Client: The target is the RRM domain of mouse Matrin-3, with this sequence: RVVHIMDFQRGKNLRYQLLQLVEPFGVISNHLILNKINEAFIEMATTEDAQAAVDYYTTTPALVFGKPVRVHLSQK
The starting minibinder is: QSMDEIVLDAYARAARRYRRDPAVPRSIKRDLRSARAVYRILLAELDAQARGGSARERRRVRRERRRIRDAMVDNLNNLLAAIEEARRRHQ

Predicted complex (target, then binder):
């Protein structure tokens, strides 16, 4: 139920940029941004919501500050 | 006690220590709890992968544990520094 986001650049309002990627797909329970490695982990309320987000971004580019980022489930 | 559990406990101790401190922003208090919650999930996922894995998979899991732990320590140090700055300004 955790969405893993990678390859983003740091910037103003980075937290909001990352959370906005997954907010359309369901409730966010917790999040974690690890700036040292430029990775974020967003806990969705359900596994279905996390999977829906990942599936959507398989075919539609996920953009943070206009640049593509990778979006996977944390187990992958 | 593993190093990952020591770091996890350090987040818990920081969250408790500053929970009622008015000088510390609520957002930092929330970030401590949220980081701990997510880290527990990641560790559980990695444990599951190692238990069902080959020798190669177990090595990958050990490397991933170390990578994430190092980043969690960095994150905690940044939050603690922000707390110290906030408490200094409150005086």
């Amino acid at each position: 139920r955790v969405v893993h986001i990678m390859d983003f650049q740091r910037g103003k309002n980075l937290r909001y940029q990352l959370l906005q990627l997954v907010e359309p797909f369901g409730v966010i329970s917790n999040h974690l941004i690890l700036n040292k490695i430029n990775e974020a982990f967003i806990e969705m309320a359900t596994t279905e919501d996390a999977q829906a987000a990942v599936d959507y971004y398989t075919t539609t580019p996920a953009l943070v500050f206009g640049k593509p980022v990778r979006v996977h489930l944390s187990q992958k | 006690q593993s190093m990952d559990e020591i770091v996890l406990d350090a987040y818990a101790r920081a969250a408790r220590r500053y929970r009622r401190d008015p000088a510390v922003p609520r957002s930092i208090k929330r970030d401590l709890r949220s980081a701990r919650a997510v880290y527990r999930i990641l560790l559980a996922e990695l444990d599951a992968q190692a238990r069902g894995g080959s020798a190669r998979e177990r090595r990958r899991v050990r490397r991933e544990r170390r990578r994430i732990r190092d980043a969690m320590v960095d994150n905690l140090n940044n939050l603690l520094a922000a707390i110290e700055e906030a408490r200094r300004r409150h005086q």

Consultant: All the structures and binding outcomes here are computed predictions, not measurements.

Client: What does Ser27Glu/Leu46Phe do to the binder?

Consultant: It is expected to help, so both edits enter the running best. The two positions lie in helix 2, and neither has a lasting contact with the target before or after. Elsewhere, binder Glu64 comes near the like-charged target Glu39, which is hardly favorable. The contacts don't explain the gain.

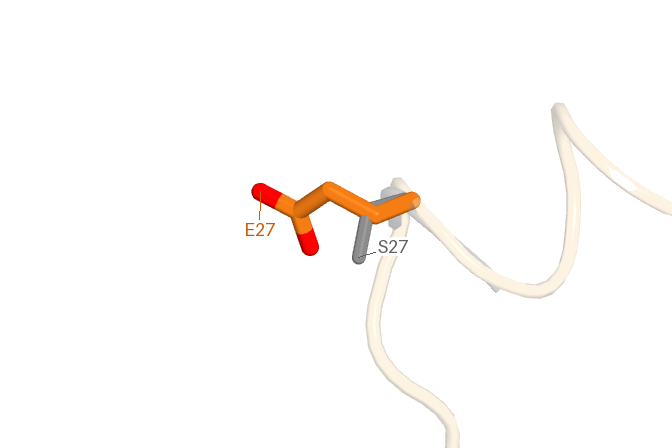
Ser27Glu, with the old side chain in gray and the new in orange; target residues, blue in close-ups, are too distant to appear. The close-ups each come from a single predicted structure, whose polar contacts are dashed; the text follows the consensus of the predictions, so the two can differ.

Client: And Arg30Lys/Glu45Met, also in helix 2?

Consultant: That design ranks far worse. Lys30 avoids the like-charge encounter that Arg30 has with target Arg15. Met45 still lies against target Ser74 and Gln75, but lacks the glutamate's hydrogen bond to Ser74. Losing that bond is a plausible cause, though the edits aren't tested apart.

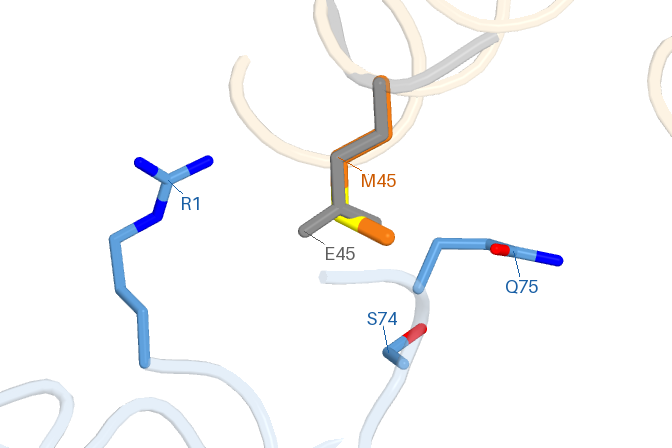
Glu45Met beside target Arg1, Ser74 and Gln75.

Client: How does Asp31Leu/Ala37Glu fare?

Consultant: It underperforms badly in silico, with no reliable placement on the target. In the running best, these helix 2 residues only graze the target, Asp31 at His31 and Ala37 at Asn30. One edit removes a charge and the other adds charge and bulk, but such light contacts don't reveal which matters.

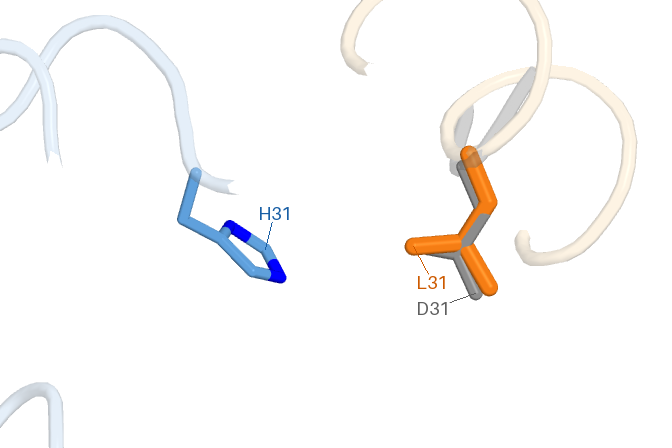
Asp31Leu next to target His31.

Client: What about Glu45Pro/Asp74Glu?

Consultant: The pair is expected to hurt greatly, and the binding geometry becomes uncertain. Proline cannot supply Glu45's hydrogen bond to target Ser74, and it may also distort helix 2 because it has no backbone NH. Asp74, in helix 3, rests against target Lys36; glutamate keeps the charge, so looks like the gentler change.

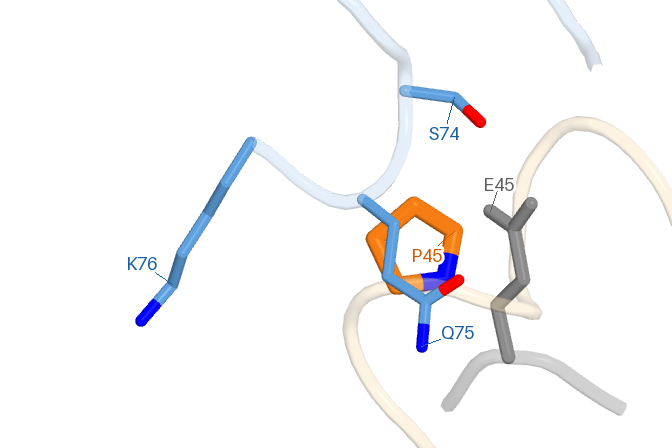
Glu45Pro overlaid on the earlier design's pose, with target Ser74, Gln75 and Lys76.

Client: Next, Ser34Gln/Ala35Val?

Consultant: This ranks much worse and yields no trustworthy complex. Binder Ser34 sits against target Asn30, hydrogen bonding to it and to the backbone of His31, while Ala35 brushes target His31 and Leu32. Helix 2 runs close to the target's strand here, so larger side chains may not fit.

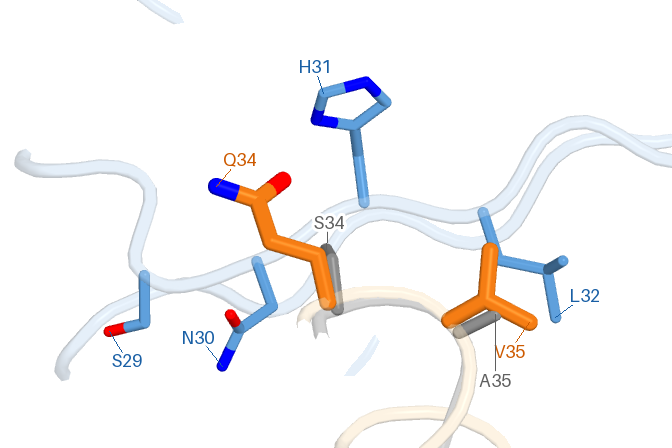
Ser34Gln/Ala35Val with target Ser29, Asn30, His31 and Leu32.

Client: What happens with Ala35Ser/Ile68Thr?

Consultant: The design is predicted to bind far more weakly. Ser35 makes the same light contacts as alanine. In helix 3, Ile68 lies against target Phe41, whereas the smaller, more polar threonine leaves that ring and only skims target Leu34. The lost hydrophobic contact is the likelier cause, and binder Arg67 newly meeting target Ile37 doesn't compensate.

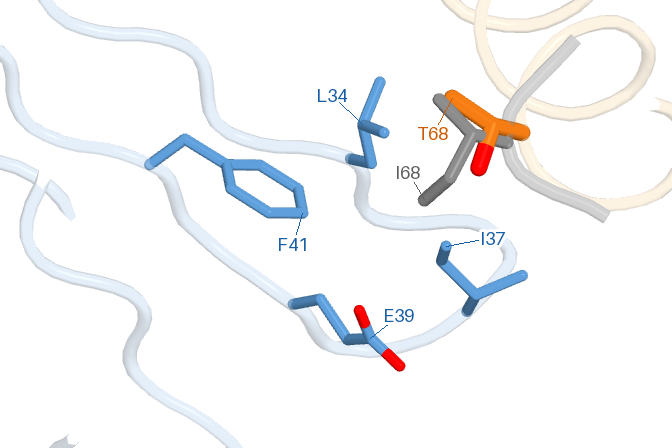
Ile68Thr among target Leu34, Ile37, Glu39 and Phe41.

Client: And Ala35Gly/Met72Val?

Consultant: It outperforms the running best in silico and takes its place. Gly35 still just brushes target His31 and Leu32. In helix 3, Val72 keeps methionine's contact with target Leu34 but gives up Leu32. Binder Asn75 shifts from target Leu34 to Leu32 and gains a hydrogen bond to the backbone of Ile33. Smaller side chains may let the helices settle better, though neither edit can take the credit alone.

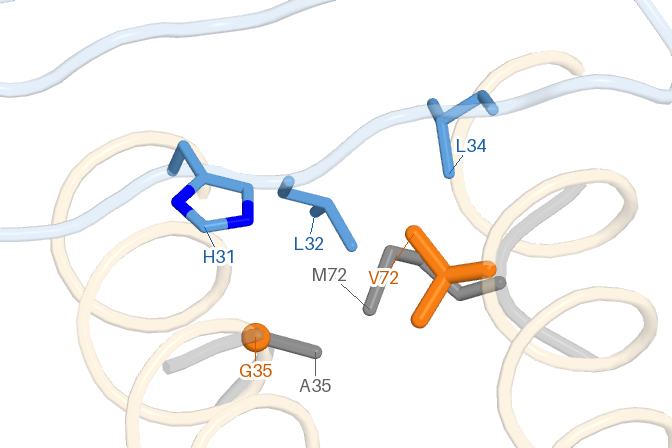
Met72Val/Ala35Gly facing target His31, Leu32 and Leu34.

Client: How about Ile41Met/Glu45Lys?

Consultant: These edits are expected to reduce affinity. Met41 covers target Val2 and Glu43 as isoleucine does. Lys45 reverses the charge and trades target Ser74 and Gln75 for Lys76, losing the hydrogen bond. That looks the more costly change, even though binder Glu27 gains a salt bridge to target Arg15 and binder Asp31 a hydrogen bond to target His31.

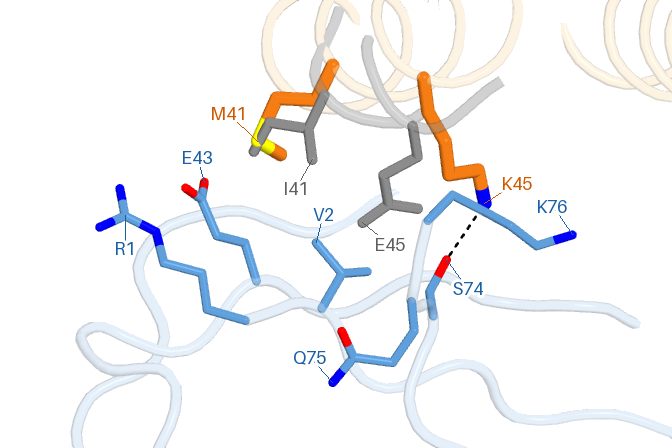
Glu45Lys/Ile41Met with target Val2, Glu43, Ser74, Gln75 and Lys76.

Client: What does Asp31Tyr/Glu45Leu give?

Consultant: It ranks far worse, and no dependable binding arrangement emerges. In the current running best, Asp31 forms a salt bridge with target Arg15, and Glu45 hydrogen bonds to target Ser74. Tyrosine has no charge and leucine no polar group, so helix 2 probably loses an anchor at each site.

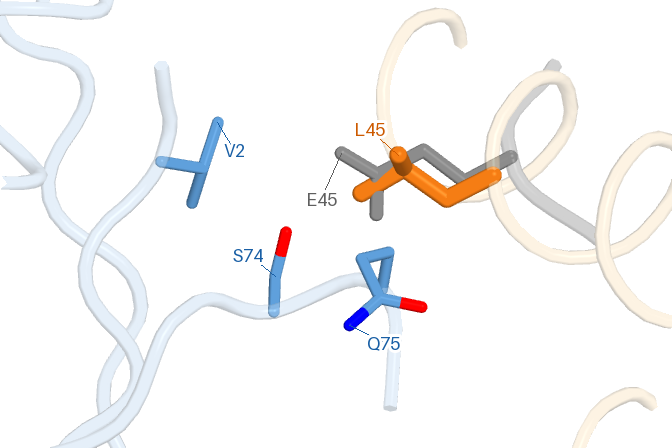
Glu45Leu overlaid on the earlier design's pose, with target Val2, Ser74 and Gln75.

Client: And Glu45Leu/Ala71Val?

Consultant: A large drop in affinity is predicted, with the binder's placement in doubt. Leu45 again cannot bond to target Ser74. Ala71, in helix 3, nestles against target Leu34 and Ile37, where a branched valine might be crowded. With Leu45 present, though, valine's own effect is unknown.

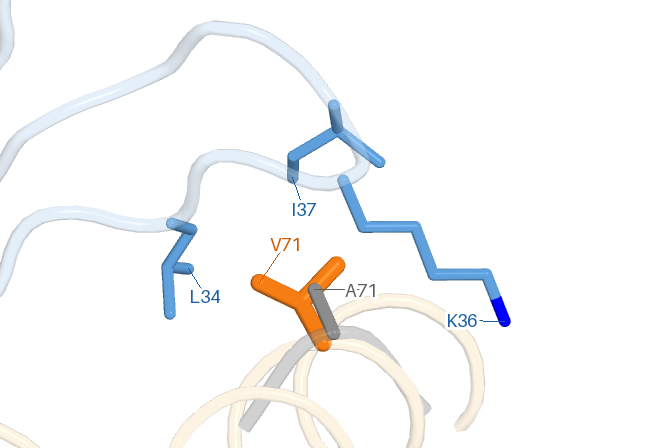
Ala71Val overlaid on the earlier design's pose, with target Leu34, Lys36 and Ile37.

Client: What comes of Gly35Ala/Asn75Glu?

Consultant: It ranks about level, and the running best stays as it is. Alanine at 35 touches the target as lightly as glycine. Glu75 gives up asparagine's contact with target Leu32 and its bond to the Ile33 backbone, but hydrogen bonds to target Asn35. One polar link may be substituting for another.

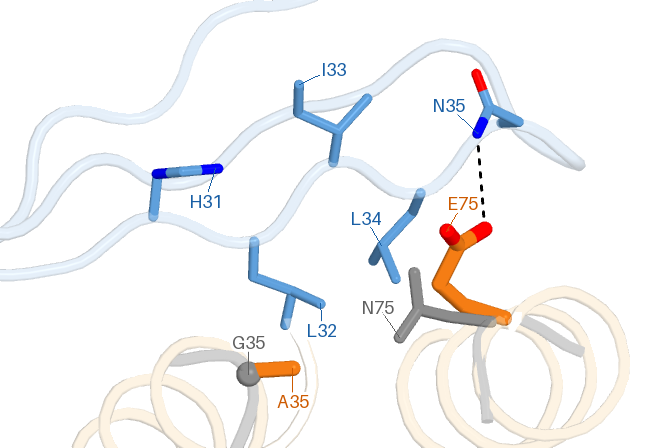
Asn75Glu/Gly35Ala with target His31, Leu32, Ile33, Leu34 and Asn35.

Client: How does Ser34Gly/Ile41Leu compare?

Consultant: It underperforms in silico. Without serine's side chain, Gly34 only grazes target Asn30 and His31, and the hydrogen bond to the His31 backbone is gone. Leu41 keeps target Glu43 but no longer reaches Val2, and binder Asn75 comes off target Leu32. Either edit could be loosening the fit.

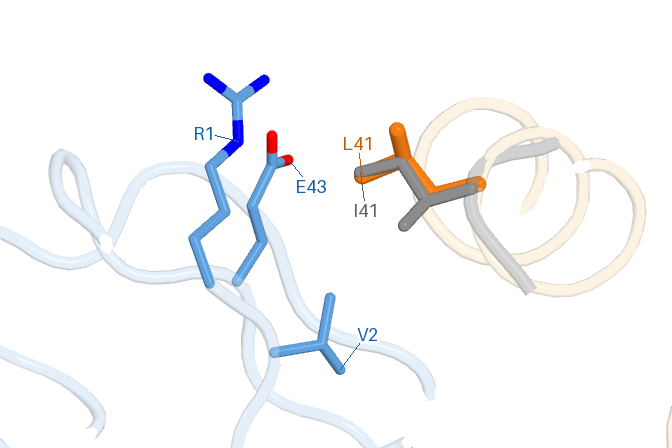
Ile41Leu near target Arg1, Val2 and Glu43.

Client: And Arg30Ile/Asn75Ser?

Consultant: Weaker binding is predicted. Ile30 removes the like charge near target Arg15, and binder Glu27 forms a salt bridge with that arginine, both of which seem favorable. But Ser75 makes only glancing contact with target Ile33 and Leu34, apparently too short to keep asparagine's backbone hydrogen bond or its contact with Leu32.

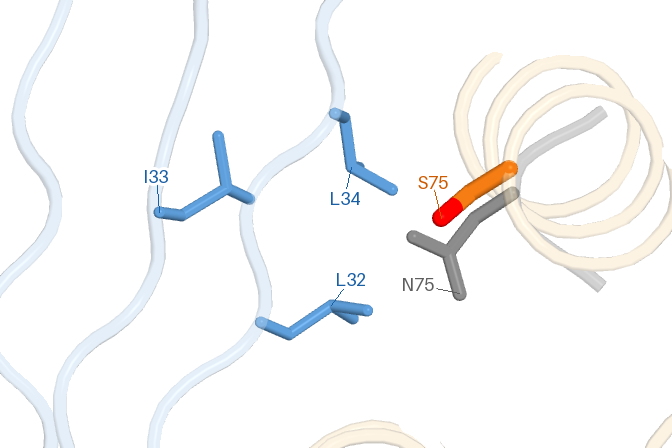
Asn75Ser beside target Leu32, Ile33 and Leu34.

Client: What about Arg67Met/Asn75Leu, both in helix 3?

Consultant: That design ranks much worse. Met67 lies against target Ile37 but forfeits arginine's salt bridge with target Glu39. Leu75 skims target Leu32, Ile33 and Leu34, with no side-chain group that can hydrogen bond. Hydrophobic contact seems a poor substitute for these polar links, even with binder Ile68 now reaching target Leu34.

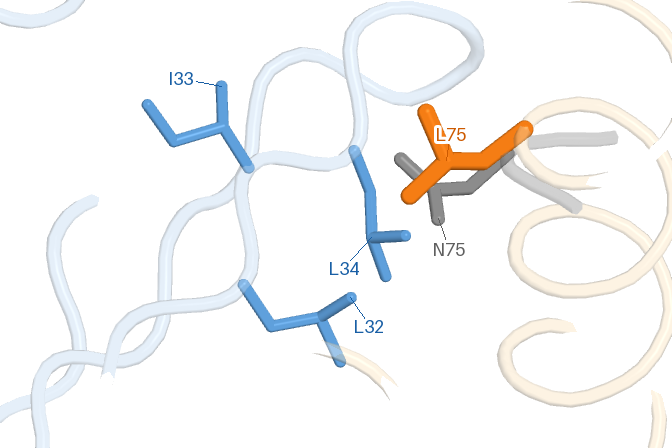
Asn75Leu beside target Leu32, Ile33 and Leu34.

Client: How does Asp31Trp/Asp70Tyr do?

Consultant: It is expected to hurt severely, and the model finds no convincing way to dock it. Tryptophan cannot form Asp31's salt bridge with target Arg15. Asp70, in helix 3, only brushes target Lys36. Swapping acids for bulky rings near these positive residues may cost both electrostatic attraction and fit.

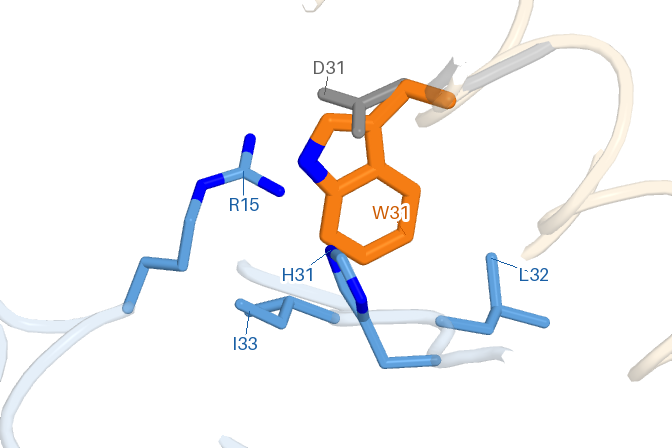
Asp31Trp overlaid on the earlier design's pose, with target Arg15, His31, Leu32 and Ile33.

Client: And Tyr11Gln/Leu42Tyr?

Consultant: This underperforms by a wide margin in silico. In helix 1, Gln11 loses tyrosine's faint contact with target Leu32. Tyr42 keeps leucine's contact with target Phe41, adds Val2 and hydrogen bonds to Ser74. Meanwhile binder Glu45 loses its own bond to Ser74, and binder Asn75 leaves target Leu32. The larger ring may displace a useful partner, although Gln11 could also unsettle the binder's fold.

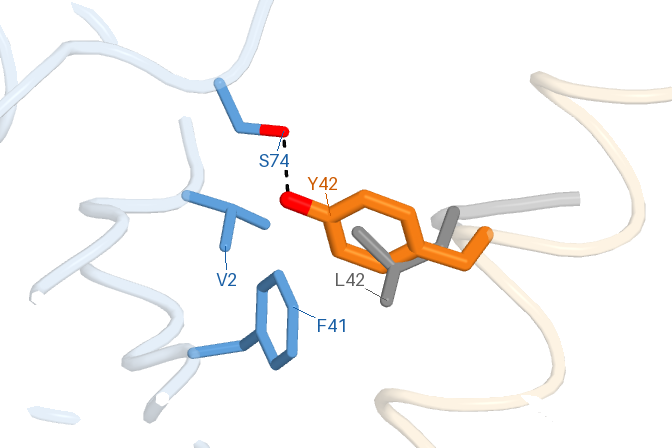
Leu42Tyr with target Val2, Phe41 and Ser74.

Client: What does Leu42Ile/Glu45Arg do?

Consultant: The design is predicted to bind more weakly. Ile42 preserves the hydrophobic contact with target Phe41. Arg45 stays against target Gln75 but has no hydrogen bond to Ser74. As with lysine, a positive residue seems a poor match for this site, which lies near target Arg1 and Lys76.

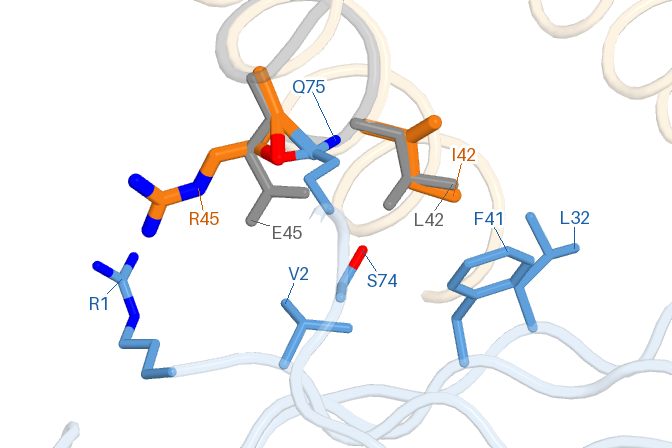
Glu45Arg/Leu42Ile with target Arg1, Val2, Leu32, Phe41, Ser74 and Gln75.

Client: How about Glu45Tyr/Asp74Glu?

Consultant: It ranks worse. Tyr45 spreads over target Val2, Ser74 and Gln75 without hydrogen bonding to Ser74. Glu74 keeps the contact with target Lys36 and adds a hydrogen bond to its backbone. That change looks harmless, so I suspect the loss of Glu45.

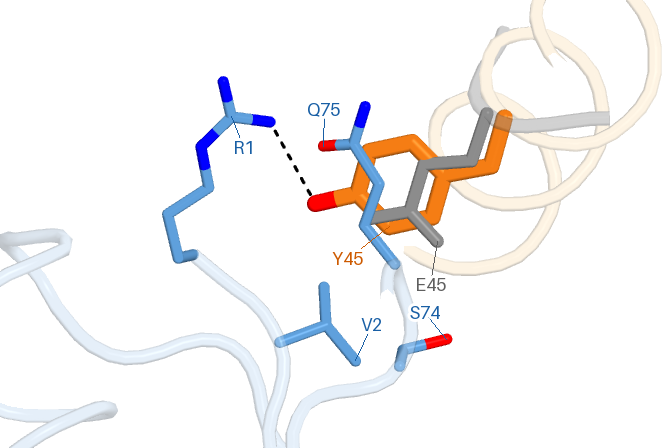
Glu45Tyr against target Arg1, Val2, Ser74 and Gln75.

Client: And Val38Phe/Val72Leu?

Consultant: The pair is expected to reduce affinity sharply. Val38, in helix 2, sits against target Asn30, His31 and Leu32; phenylalanine extends to Val2, Phe41 and Glu43 as well. However, binder Ser34 and Ala37 lose their snug contact with target Asn30, and binder Ile41 leaves Val2, suggesting that the ring wedges the helix away. Leu72 meets target Leu34 as valine does.

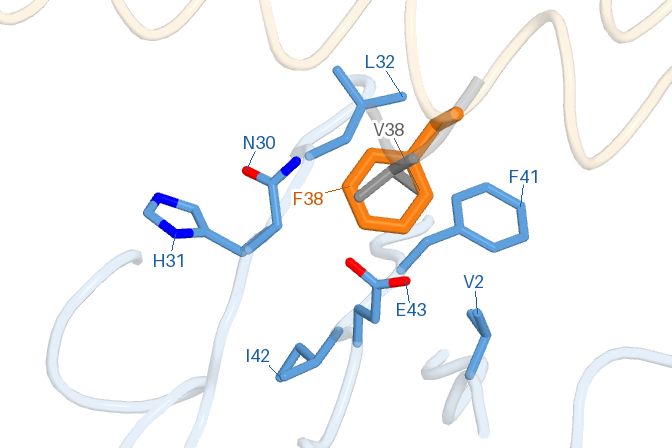
Val38Phe among target Val2, Asn30, His31, Leu32, Phe41, Ile42 and Glu43.

Client: Which design is best overall?

Consultant: The one carrying Ser27Glu/Ala35Gly/Leu46Phe/Met72Val. It ranks far better than the start, and its interface is predicted with confidence. Its sequence is: QSMDEIVLDAYARAARRYRRDPAVPREIKRDLRSGRAVYRILLAEFDAQARGGSARERRRVRRERRRIRDAVVDNLNNLLAAIEEARRRHQ

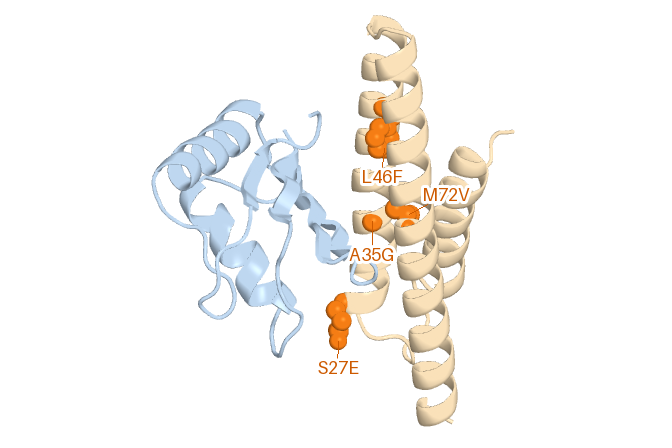
The final complex, with the target pale blue, the binder pale orange and side chains that differ from the start as orange spheres.

Client: So what does this target want from a binder?

Consultant: The predictions favor helices 2 and 3 lying closely over the target's strands, with compact hydrophobic residues at the center. Binder Val38 covers target Asn30 to Leu32, Ile41 meets Val2 and Glu43, Leu42 and Ile68 meet Phe41, and Ala71 and Val72 meet Leu34. Binder position 35 does best with glycine or alanine.

Around that center, they favor specific polar partners: binder Glu45 for target Ser74, Asp31 for Arg15, Arg67 for Glu39, and the small Ser34 for the His31 backbone. Binder position 75 suits a side chain that reaches a hydrogen bond, asparagine or apparently glutamate, and an acid at 74 lies against target Lys36. Glu27 and Phe46 come with a predicted gain that the contacts leave unexplained.

The predictions argue against replacing Glu45 or Asp31, putting large rings at 38 or 42, and making 68 smaller and polar. Touching more of the target is no advantage when it disturbs neighboring contacts. Since the edits all come in pairs, these preferences for single positions remain inferences.